How do you grip a protein surface where greasy side chains sit right beside charged ones? This site on SirA, the sporulation inhibitor of replication protein from Sporolactobacillus, is mostly helical and mixes leucine, valine and tyrosine with lysine, arginine and glutamine. A binder must cover the hydrocarbon while leaving the polar groups a partner or access to water.

The target sequence: MRSYHIYLIKDSISEHYFGKEEKLFRLFKDCRSAQDKHLKEVMYRQVCYISHHLDVRRFGMQLQTACSFMPEYTYEDPIHYLKSRRPYSEAVLELRDRELKMTAQGTSDMEVTFFEVLRKLDGHFLAIDFQRRQCAWLNPIKNADFLQSKVDLISRDSVH

The starting design, an 84-residue minibinder: MKEEVKKLVEETLEKYKDVLNLKLLSVEETKDSVVFRLERIGTGEKIRVKLDISKVEKLLSESDEEKEAGVQVFVNLLPEEEEF

Predicted starting complex, target first:
């Protein structure tokens, strides 16, 4: 079973760290593995500083719109499924306030499909695989063209 | 701005010294950026962080909690490699 944690990173941070994903990975890994509650809270505030709080309802509607034409897709709020049988491929995407949690089994076809949908919605999603110690931008192209979609995905009031 | 951000960084490094283990050596403001030079306590490792003026202005306008998180992000995530 493959597991991914996906964050929407603020533009100023993602522009600075393109090609330097290891530094971002280290923050997320250290926060997850911290044993001391106070240390973990300090690191989590850093995670919140660099990432967007998601408007789960609005993002969920956009995701449904992008996926609803696919026969492999089903939805049970707040969980989105892509599943095929020949070959077996399954991806389960759960929407949370600050992260997307994805688990996948079988071939990679369904998780790659979710990644393709997500990268079209915003250029600054960062996917993290803690088990394999890997992270990558879902859209490796760094330019201004994907800034247009961000307003629909971001909770406008979370930055206060 | 140089003096205000210097004070913020010094206070944050002291408050979180057990986590950060850094001291601030200098702050230099240029036309378009602020350059921080730090040293990791114990190892002597030199660390250089360069921030655009607009990022410093944004940091200074944030809530006290966000200012502290921002400083921690800047010293942990934004250091530049030293030249050789």
């Amino acid at each position: 079973m493959r597991s991914y944690h996906i964050y929407l990173i603020k533009d100023s941070i993602s522009e600075h760290y393109f090609g330097k994903e290891e530094k971002l990975f280290r923050l997320f890994k250290d926060c997850r593995s911290a044993q001391d509650k106070h240390l973990k809270e300090v690191m989590y505030r850093q995670v919140c500083y660099i990432s967007h709080h998601l408007d789960v309802r609005r993002f969920g509607m956009q995701l449904q719109t992008a996926c609803s034409f696919m026969p492999e897709y089903t939805y049970e709020d707040p969980i989105h499924y892509l599943k095929s049988r020949r070959p077996y491929s399954e991806a389960v995407l759960e929407l949370r306030d600050r992260e997307l949690k994805m688990t996948a089994q079988g071939t990679s076809d369904m998780e790659v499909t979710f990644f393709e949908v997500l990268r079209k919605l915003d250029g600054h999603f960062l996917a993290i695989d803690f088990q394999r110690r890997q992270c990558a931008w879902l859209n490796p192209i760094k330019n201004a063209d994907f800034l247009q979609s961000k307003v629909d995905l971001i909770s406008r009031d979370s930055v206060h | 701005m140089k003096e205000e951000v210097k004070k913020l960084v010094e206070e944050t490094l002291e408050k979180y010294k057990d986590v950060l283990n850094l001291k601030l050596l200098s702050v230099e403001e240029t036309k378009d950026s602020v350059v921080f030079r730090l040293e990791r306590i114990g190892t002597g490792e030199k660390i250089r962080v360069k921030l655009d003026i607009s990022k410093v202005e944004k940091l200074l306008s944030e809530s006290d909690e966000e200012k502290e998180a921002g400083v921690q992000v800047f010293v942990n995530l934004l250091p530049e490699e030293e030249e050789f």

Every structure and binding effect described here is predicted by computer, and none is measured.

In the starting model, the binder's third helix supplies most of the interface, lying across SirA's Tyr17, Arg45, Gln46 and Tyr49, while its first helix reaches SirA's Leu39, Val42 and Arg45. Each step applies script-chosen swaps to the template, meaning the best design so far. Target residues are marked as SirA's, and all others belong to the binder.

## Step 1: Val73 and Leu77

Problem: What does p.Val73Lys/p.Leu77Val do in helix 3?

Solution: Computed binding goes down sharply. In the template, Val73 rests against SirA's Gln46, Tyr49 and Ile50, and Leu77 against SirA's Tyr17, Lys23 and Leu27. The variant cannot be placed reliably. A charge in a greasy patch and a shorter neighbour could each be responsible, and both swaps are dropped.

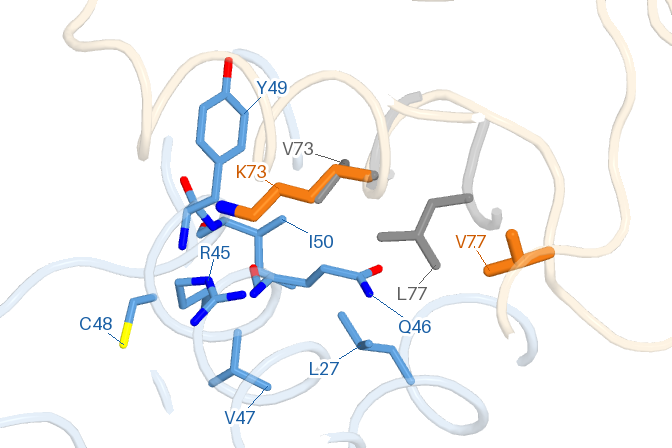
The p.Val73Lys/p.Leu77Val variant is laid onto the template's pose near SirA's Leu27, Gln46, Tyr49 and Ile50, with old side chains gray, new ones orange and target residues blue. Each close-up shows one of several predicted models, with close polar atoms joined by dashes; the discussion ignores those that don't recur across predictions.

## Step 2: Tyr16 and Val73

Problem: How does p.Tyr16Leu/p.Val73Ala fare, with smaller side chains in helices 1 and 3?

Solution: Computed binding goes down, so the template stays. Tyr16 touches SirA's Val42 and hydrogen-bonds to its Arg45, a bond that leucine's side chain cannot make. Alanine also offers less packing surface than Val73. Either loss may matter, but the variant's position is too uncertain to tell.

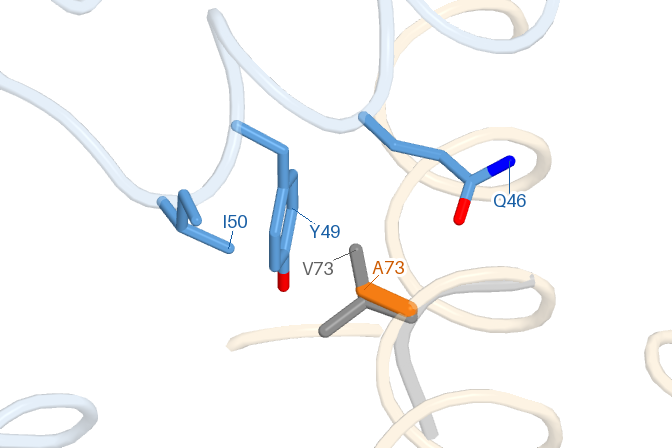
The p.Val73Ala swap is overlaid on the template's pose beside SirA's Gln46, Tyr49 and Ile50.

## Step 3: Glu66 and Ala69

Problem: What follows from p.Glu66Gln/p.Ala69Thr, about a turn apart in helix 3?

Solution: Computed binding goes up substantially, making this the new template. Where Glu66 only grazes SirA's Tyr49, neutral Gln66 settles against it. Thr69 keeps alanine's contacts with SirA's Arg45 and Tyr49 and adds its Gln46. The binder shifts, losing some hydrogen bonds but bringing Val73 to SirA's Tyr17 and Lys55 into a salt bridge with SirA's Glu15. Fuller packing probably helps, though neither swap is tested alone.

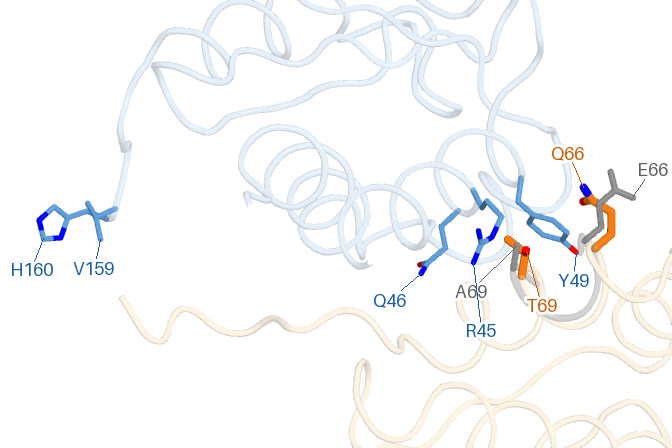
The p.Glu66Gln/p.Ala69Thr swaps appear with SirA's Arg45, Gln46 and Tyr49.

## Step 4: Arg48 and Leu78

Problem: What happens with p.Arg48Glu/p.Leu78Ser, in strand 3 and helix 3?

Solution: The pair sends computed binding down and is set aside. Position 48 has no lasting contact with the target in either form. Leu78 leans on SirA's Leu27, whereas little Ser78 finds no stable partner, and the binder adopts a different pose. The cause could be the lost packing, the charge reversal or both.

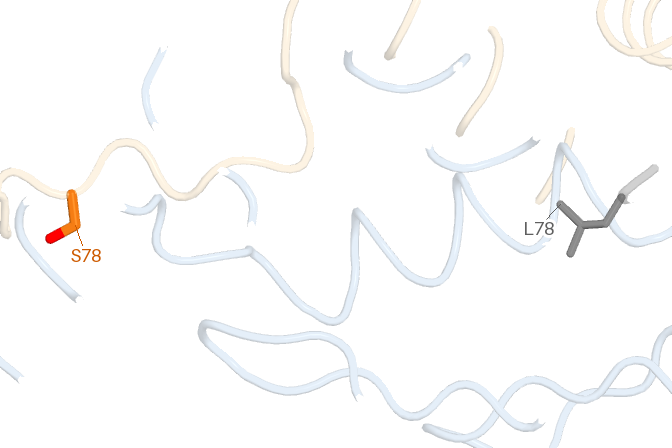
The p.Leu78Ser swap is shown with the old binder laid onto the new pose and no SirA residue near enough to draw.

## Step 5: Lys55 and Glu62

Problem: What if p.Lys55Tyr/p.Glu62Leu removes charges from helix 2 and the following loop?

Solution: Computed binding goes far down, and the template stands. The swaps remove the groups behind two polar links, the Lys55 salt bridge to SirA's Glu15 and the Glu62 hydrogen bond to SirA's Tyr49. No trustworthy pose emerges to show what the replacements do.

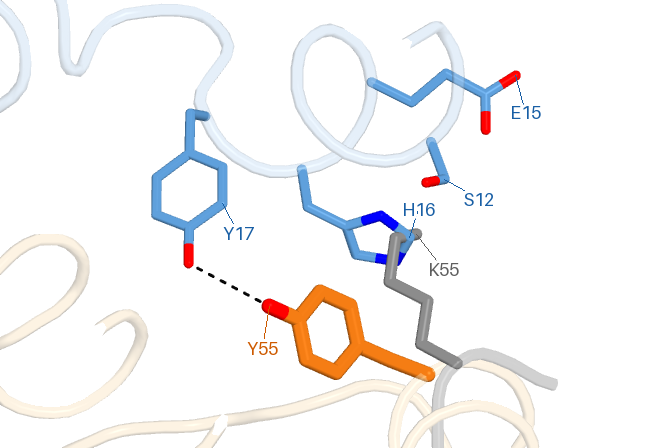
The p.Lys55Tyr swap is drawn with SirA's Ser12, Glu15, His16 and Tyr17.

## Step 6: Lys50 and Phe74

Problem: Where does p.Lys50Gln/p.Phe74Thr, in strand 3 and helix 3, take the design?

Solution: Computed binding goes steeply down, and neither swap is kept. Lys50 merely brushes SirA's His16, but Phe74 nestles among SirA's Ile13, His16 and Tyr49. Small, polar threonine is unlikely to fill that space. This makes the missing ring a plausible cause, although a double swap with an unresolved pose cannot establish it.

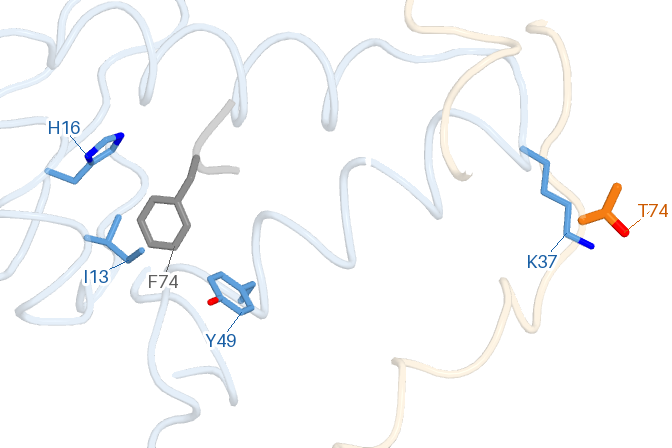
The p.Phe74Thr swap is superimposed on the template's pose near SirA's Ile13, His16 and Tyr49.

## Step 7: Lys58 and Gln72

Problem: How does p.Lys58His/p.Gln72Phe play out in helices 2 and 3?

Solution: Computed binding goes down a long way, leaving the template unchanged. Neither residue at position 58 holds a contact here. Gln72 hydrogen-bonds to SirA's Gln46, while Phe72 gives up that bond and spreads over SirA's Val42, Arg45 and Gln46. The shifted binder gains polar links to SirA's Arg45, but Lys55 leaves SirA's Glu15 and Val73 leaves its Tyr17. The rigid ring may be accommodated at the expense of distant contacts.

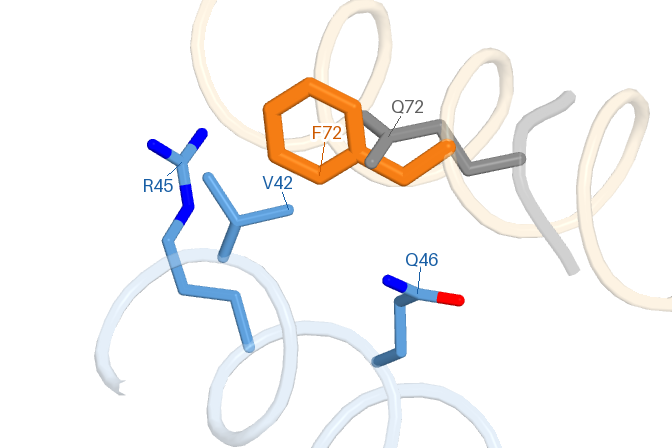
The p.Gln72Phe swap sits beside SirA's Val42, Arg45 and Gln46.

## Step 8: Lys55 and Glu80

Problem: What comes of p.Lys55Leu/p.Glu80Pro, in helix 2 and the tail loop?

Solution: Computed binding goes down, and the pair is discarded. Leu55 trades the salt bridge with SirA's Glu15 for packing against its His16. Pro80 hardly reaches SirA's Lys23, with which Glu80 forms a salt bridge. The pose also moves, taking Phe74 off SirA's His16 and onto its Tyr17. The new packing may not repay the lost charge pairing.

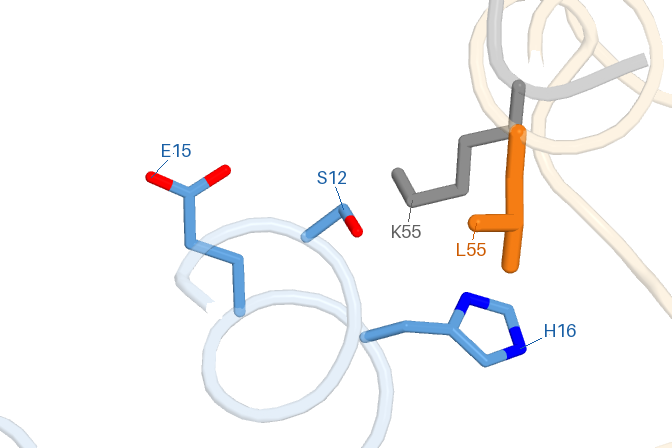
The p.Lys55Leu swap is shown with SirA's Ser12, Glu15 and His16.

## Step 9: Tyr16 and Glu62

Problem: What is the effect of p.Tyr16Leu/p.Glu62Phe, in helix 1 and the loop before helix 3?

Solution: Computed binding goes down heavily, so the template holds. Tyr16 only skims SirA's Arg45 in this template, while Glu62 lies against SirA's Tyr49 and hydrogen-bonds to it. The variant has no dependable pose. As in step 5, a hydrophobic residue at 62 accompanies a large loss, hinting that the polar bond matters, though a second swap clouds both cases.

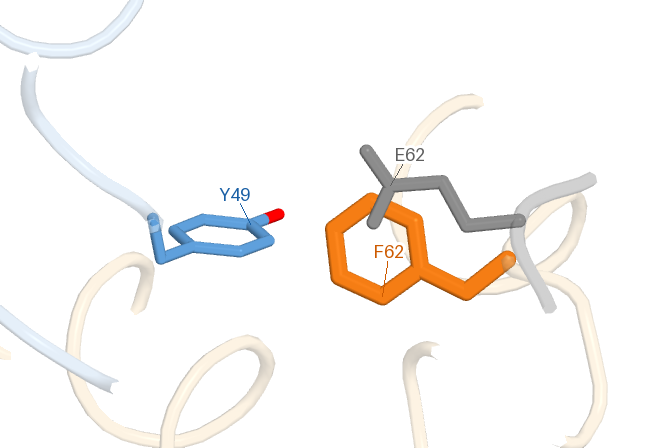
The p.Glu62Phe swap is laid onto the template's pose next to SirA's Tyr49.

## Step 10: Lys50

Problem: Does p.Lys50Glu, a lone charge reversal in strand 3, change anything?

Solution: Computed binding goes up, and Glu50 joins the template. Both side chains make only glancing contact with SirA's His16, so the contacts do not explain the gain. A more negative binder might suit the site's lysines and arginine at longer range.

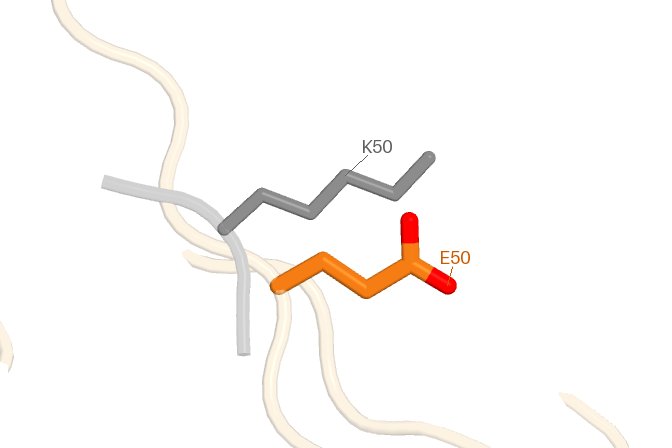
The p.Lys50Glu swap appears with no SirA residue close enough to draw.

## Step 11: Val19 and Gln72

Problem: How does the design respond to p.Val19Tyr/p.Gln72Met, in helices 1 and 3?

Solution: Up goes computed binding, and both swaps carry forward. Val19 has no regular partner in the outgoing template, but the longer Tyr19 covers SirA's Leu39, Val42, Met43 and Gln46, hydrogen-bonding to the last. Flexible Met72 lies against SirA's Val42 and Gln46 without glutamine's hydrogen bond. Together they seem to cover a greasy patch while still giving SirA's Gln46 a polar partner. The pose shifts too, restoring Tyr16's contacts with SirA's Val42 and Arg45.

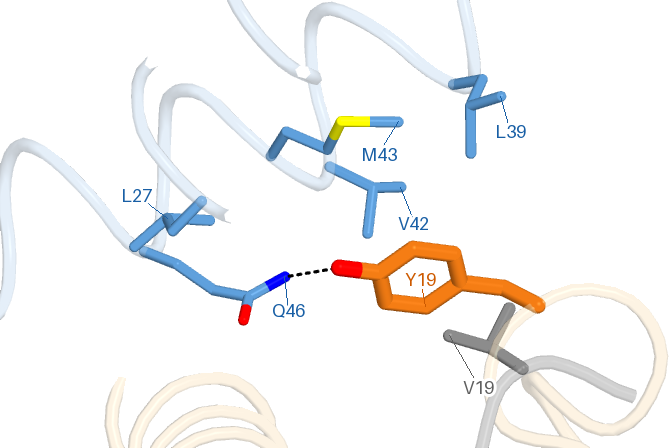
The p.Val19Tyr swap is drawn among SirA's Leu39, Val42, Met43 and Gln46.

## Step 12: Lys55 and Thr69

Problem: What does p.Lys55Ser/p.Thr69Gln bring to helices 2 and 3?

Solution: It takes computed binding down and is not retained. Lys55 now hydrogen-bonds to SirA's His16 and rests against it, whereas serine scarcely reaches. Gln69 keeps threonine's contacts with SirA's Arg45 and Tyr49 but misses its Gln46, and Tyr16 lets go of SirA's Val42 and Arg45. The cost may be spread across these losses.

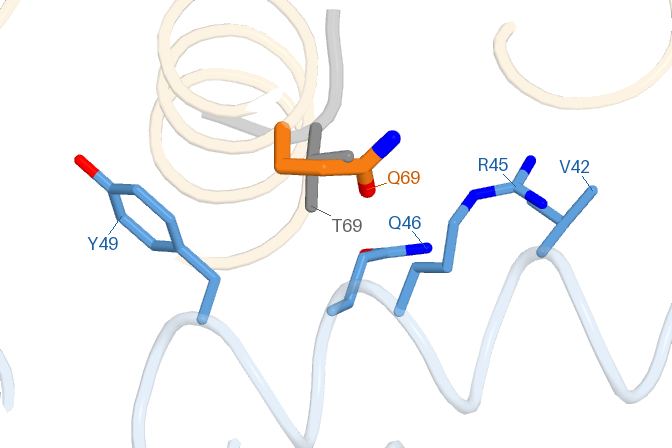
The p.Thr69Gln swap appears with SirA's Val42, Arg45, Gln46 and Tyr49.

## Step 13: Gln66

Problem: What about p.Gln66Asp, a shorter, acidic side chain in helix 3?

Solution: Computed binding stays about level, and the template keeps Gln66. Aspartate retains only a trace of glutamine's packing against SirA's Tyr49, which suggests that this contact contributes little in the current design.

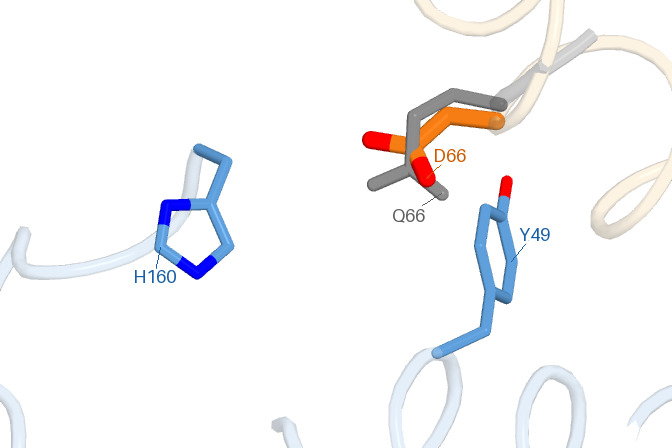
The p.Gln66Asp swap is shown near SirA's Tyr49 and His160.

## Step 14: Lys55 and Leu78

Problem: How does p.Lys55Leu/p.Leu78Ser fare in helices 2 and 3 of this template?

Solution: Computed binding goes up, giving a new template. Leu55 loses lysine's hydrogen bond to SirA's His16 but stays against the ring, where Leu51 joins it. Ser78 gives up leucine's contacts with SirA's His16 and Lys20 and just grazes its Tyr17. Phe74 regains SirA's Ile13, though some packing elsewhere is lost. A snugger hydrophobic fit in this corner may explain the gain. Both swaps belong to losing pairs in steps 4 and 8, so their partners or the template appear to matter.

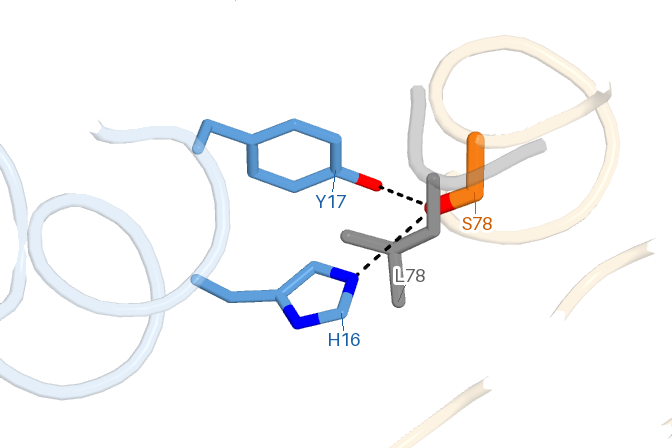
The p.Leu78Ser swap sits beside SirA's His16 and Tyr17.

## Step 15: Ser78

Problem: What happens when p.Ser78Ile puts a branched hydrocarbon at the end of helix 3?

Solution: Computed binding goes down, so serine stays. Ile78 makes fuller contact with SirA's Tyr17, but Leu51 parts from SirA's His16 and Phe74 from its Ile13. The local gain seems to cost more useful packing nearby.

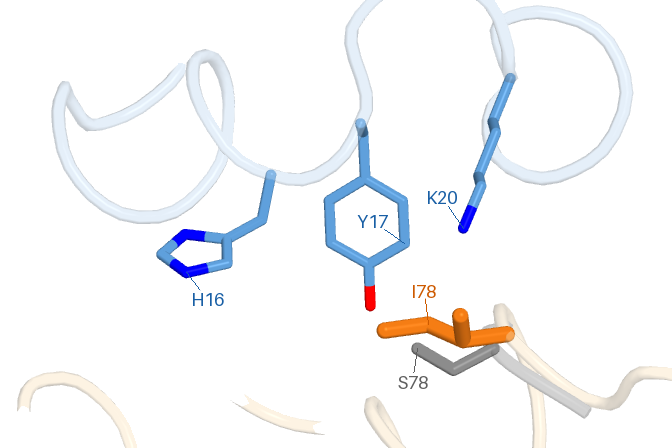
The p.Ser78Ile swap is drawn with SirA's His16, Tyr17 and Lys20.

## Step 16: Tyr16

Problem: What does p.Tyr16Ile do on its own in helix 1?

Solution: Computed binding goes down sharply, and tyrosine remains. Tyr16 hydrogen-bonds to SirA's Arg45, while isoleucine makes no sustained contact. As the binder shifts, Thr69 loses its own bond to that arginine, Tyr19 leaves SirA's Met43 and Leu51 leaves SirA's His16. Tyrosine's reach and hydroxyl probably help position the binder, consistent with the losses of both Leu16 variants.

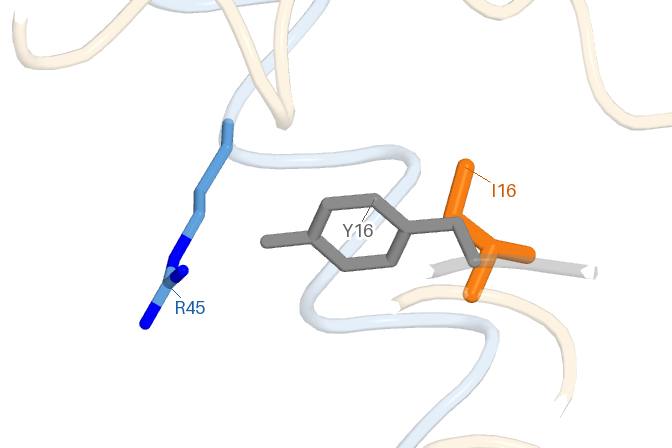
The p.Tyr16Ile swap appears next to SirA's Arg45.

## What SirA asks of a binder

The best design is the template from step 14, with computed binding far above the start. It carries p.Val19Tyr/p.Lys50Glu/p.Lys55Leu/p.Glu66Gln/p.Ala69Thr/p.Gln72Met/p.Leu78Ser.

Its sequence: MKEEVKKLVEETLEKYKDYLNLKLLSVEETKDSVVFRLERIGTGEKIRVELDISLVEKLLSESDEQKETGVMVFVNLSPEEEEF

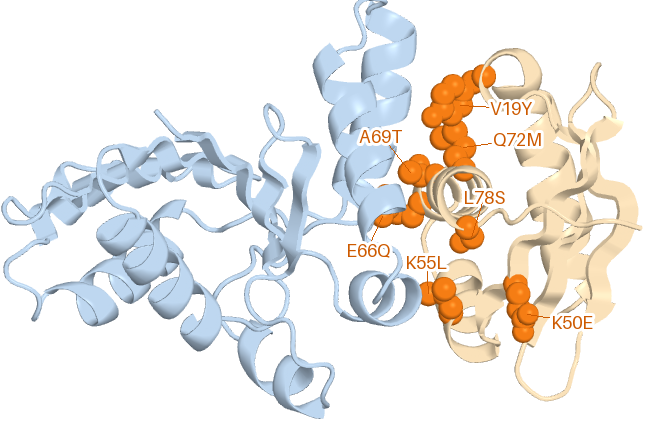
The whole final complex shows SirA in pale blue and the binder in pale orange, with side chains that differ from the start as orange spheres.

The predictions favor a hydrophobic face on helix 3, with flexible Met72 by SirA's Val42, Val73 by its Tyr49 and Ile50, Phe74 by its Ile13, and Leu77 by its Tyr17, Leu24 and Leu27. Leu51 and Leu55 extend that cover to SirA's His16.

Around this face, they favor side chains that can hydrogen-bond: Tyr16 and compact Thr69 for SirA's Arg45, Tyr19 for its Gln46 and the adjoining greasy patch, and Glu62 for its Tyr49. Acidic Glu65 and Glu68 pair with SirA's Arg45, and Glu80 with its Lys20. Single swaps support Tyr16, Glu50 and Ser78, and show that position 66 accepts glutamine or aspartate. The other preferences rest on paired swaps or modelled contacts.

The predictions argue against an aliphatic residue at 16 or isoleucine at 78. Less directly, they disfavor shrinking or charging the hydrophobic face, a greasy residue at 62, glutamine at 69 and phenylalanine at 72. On this target, extra contact at one position has to be weighed against what it displaces elsewhere.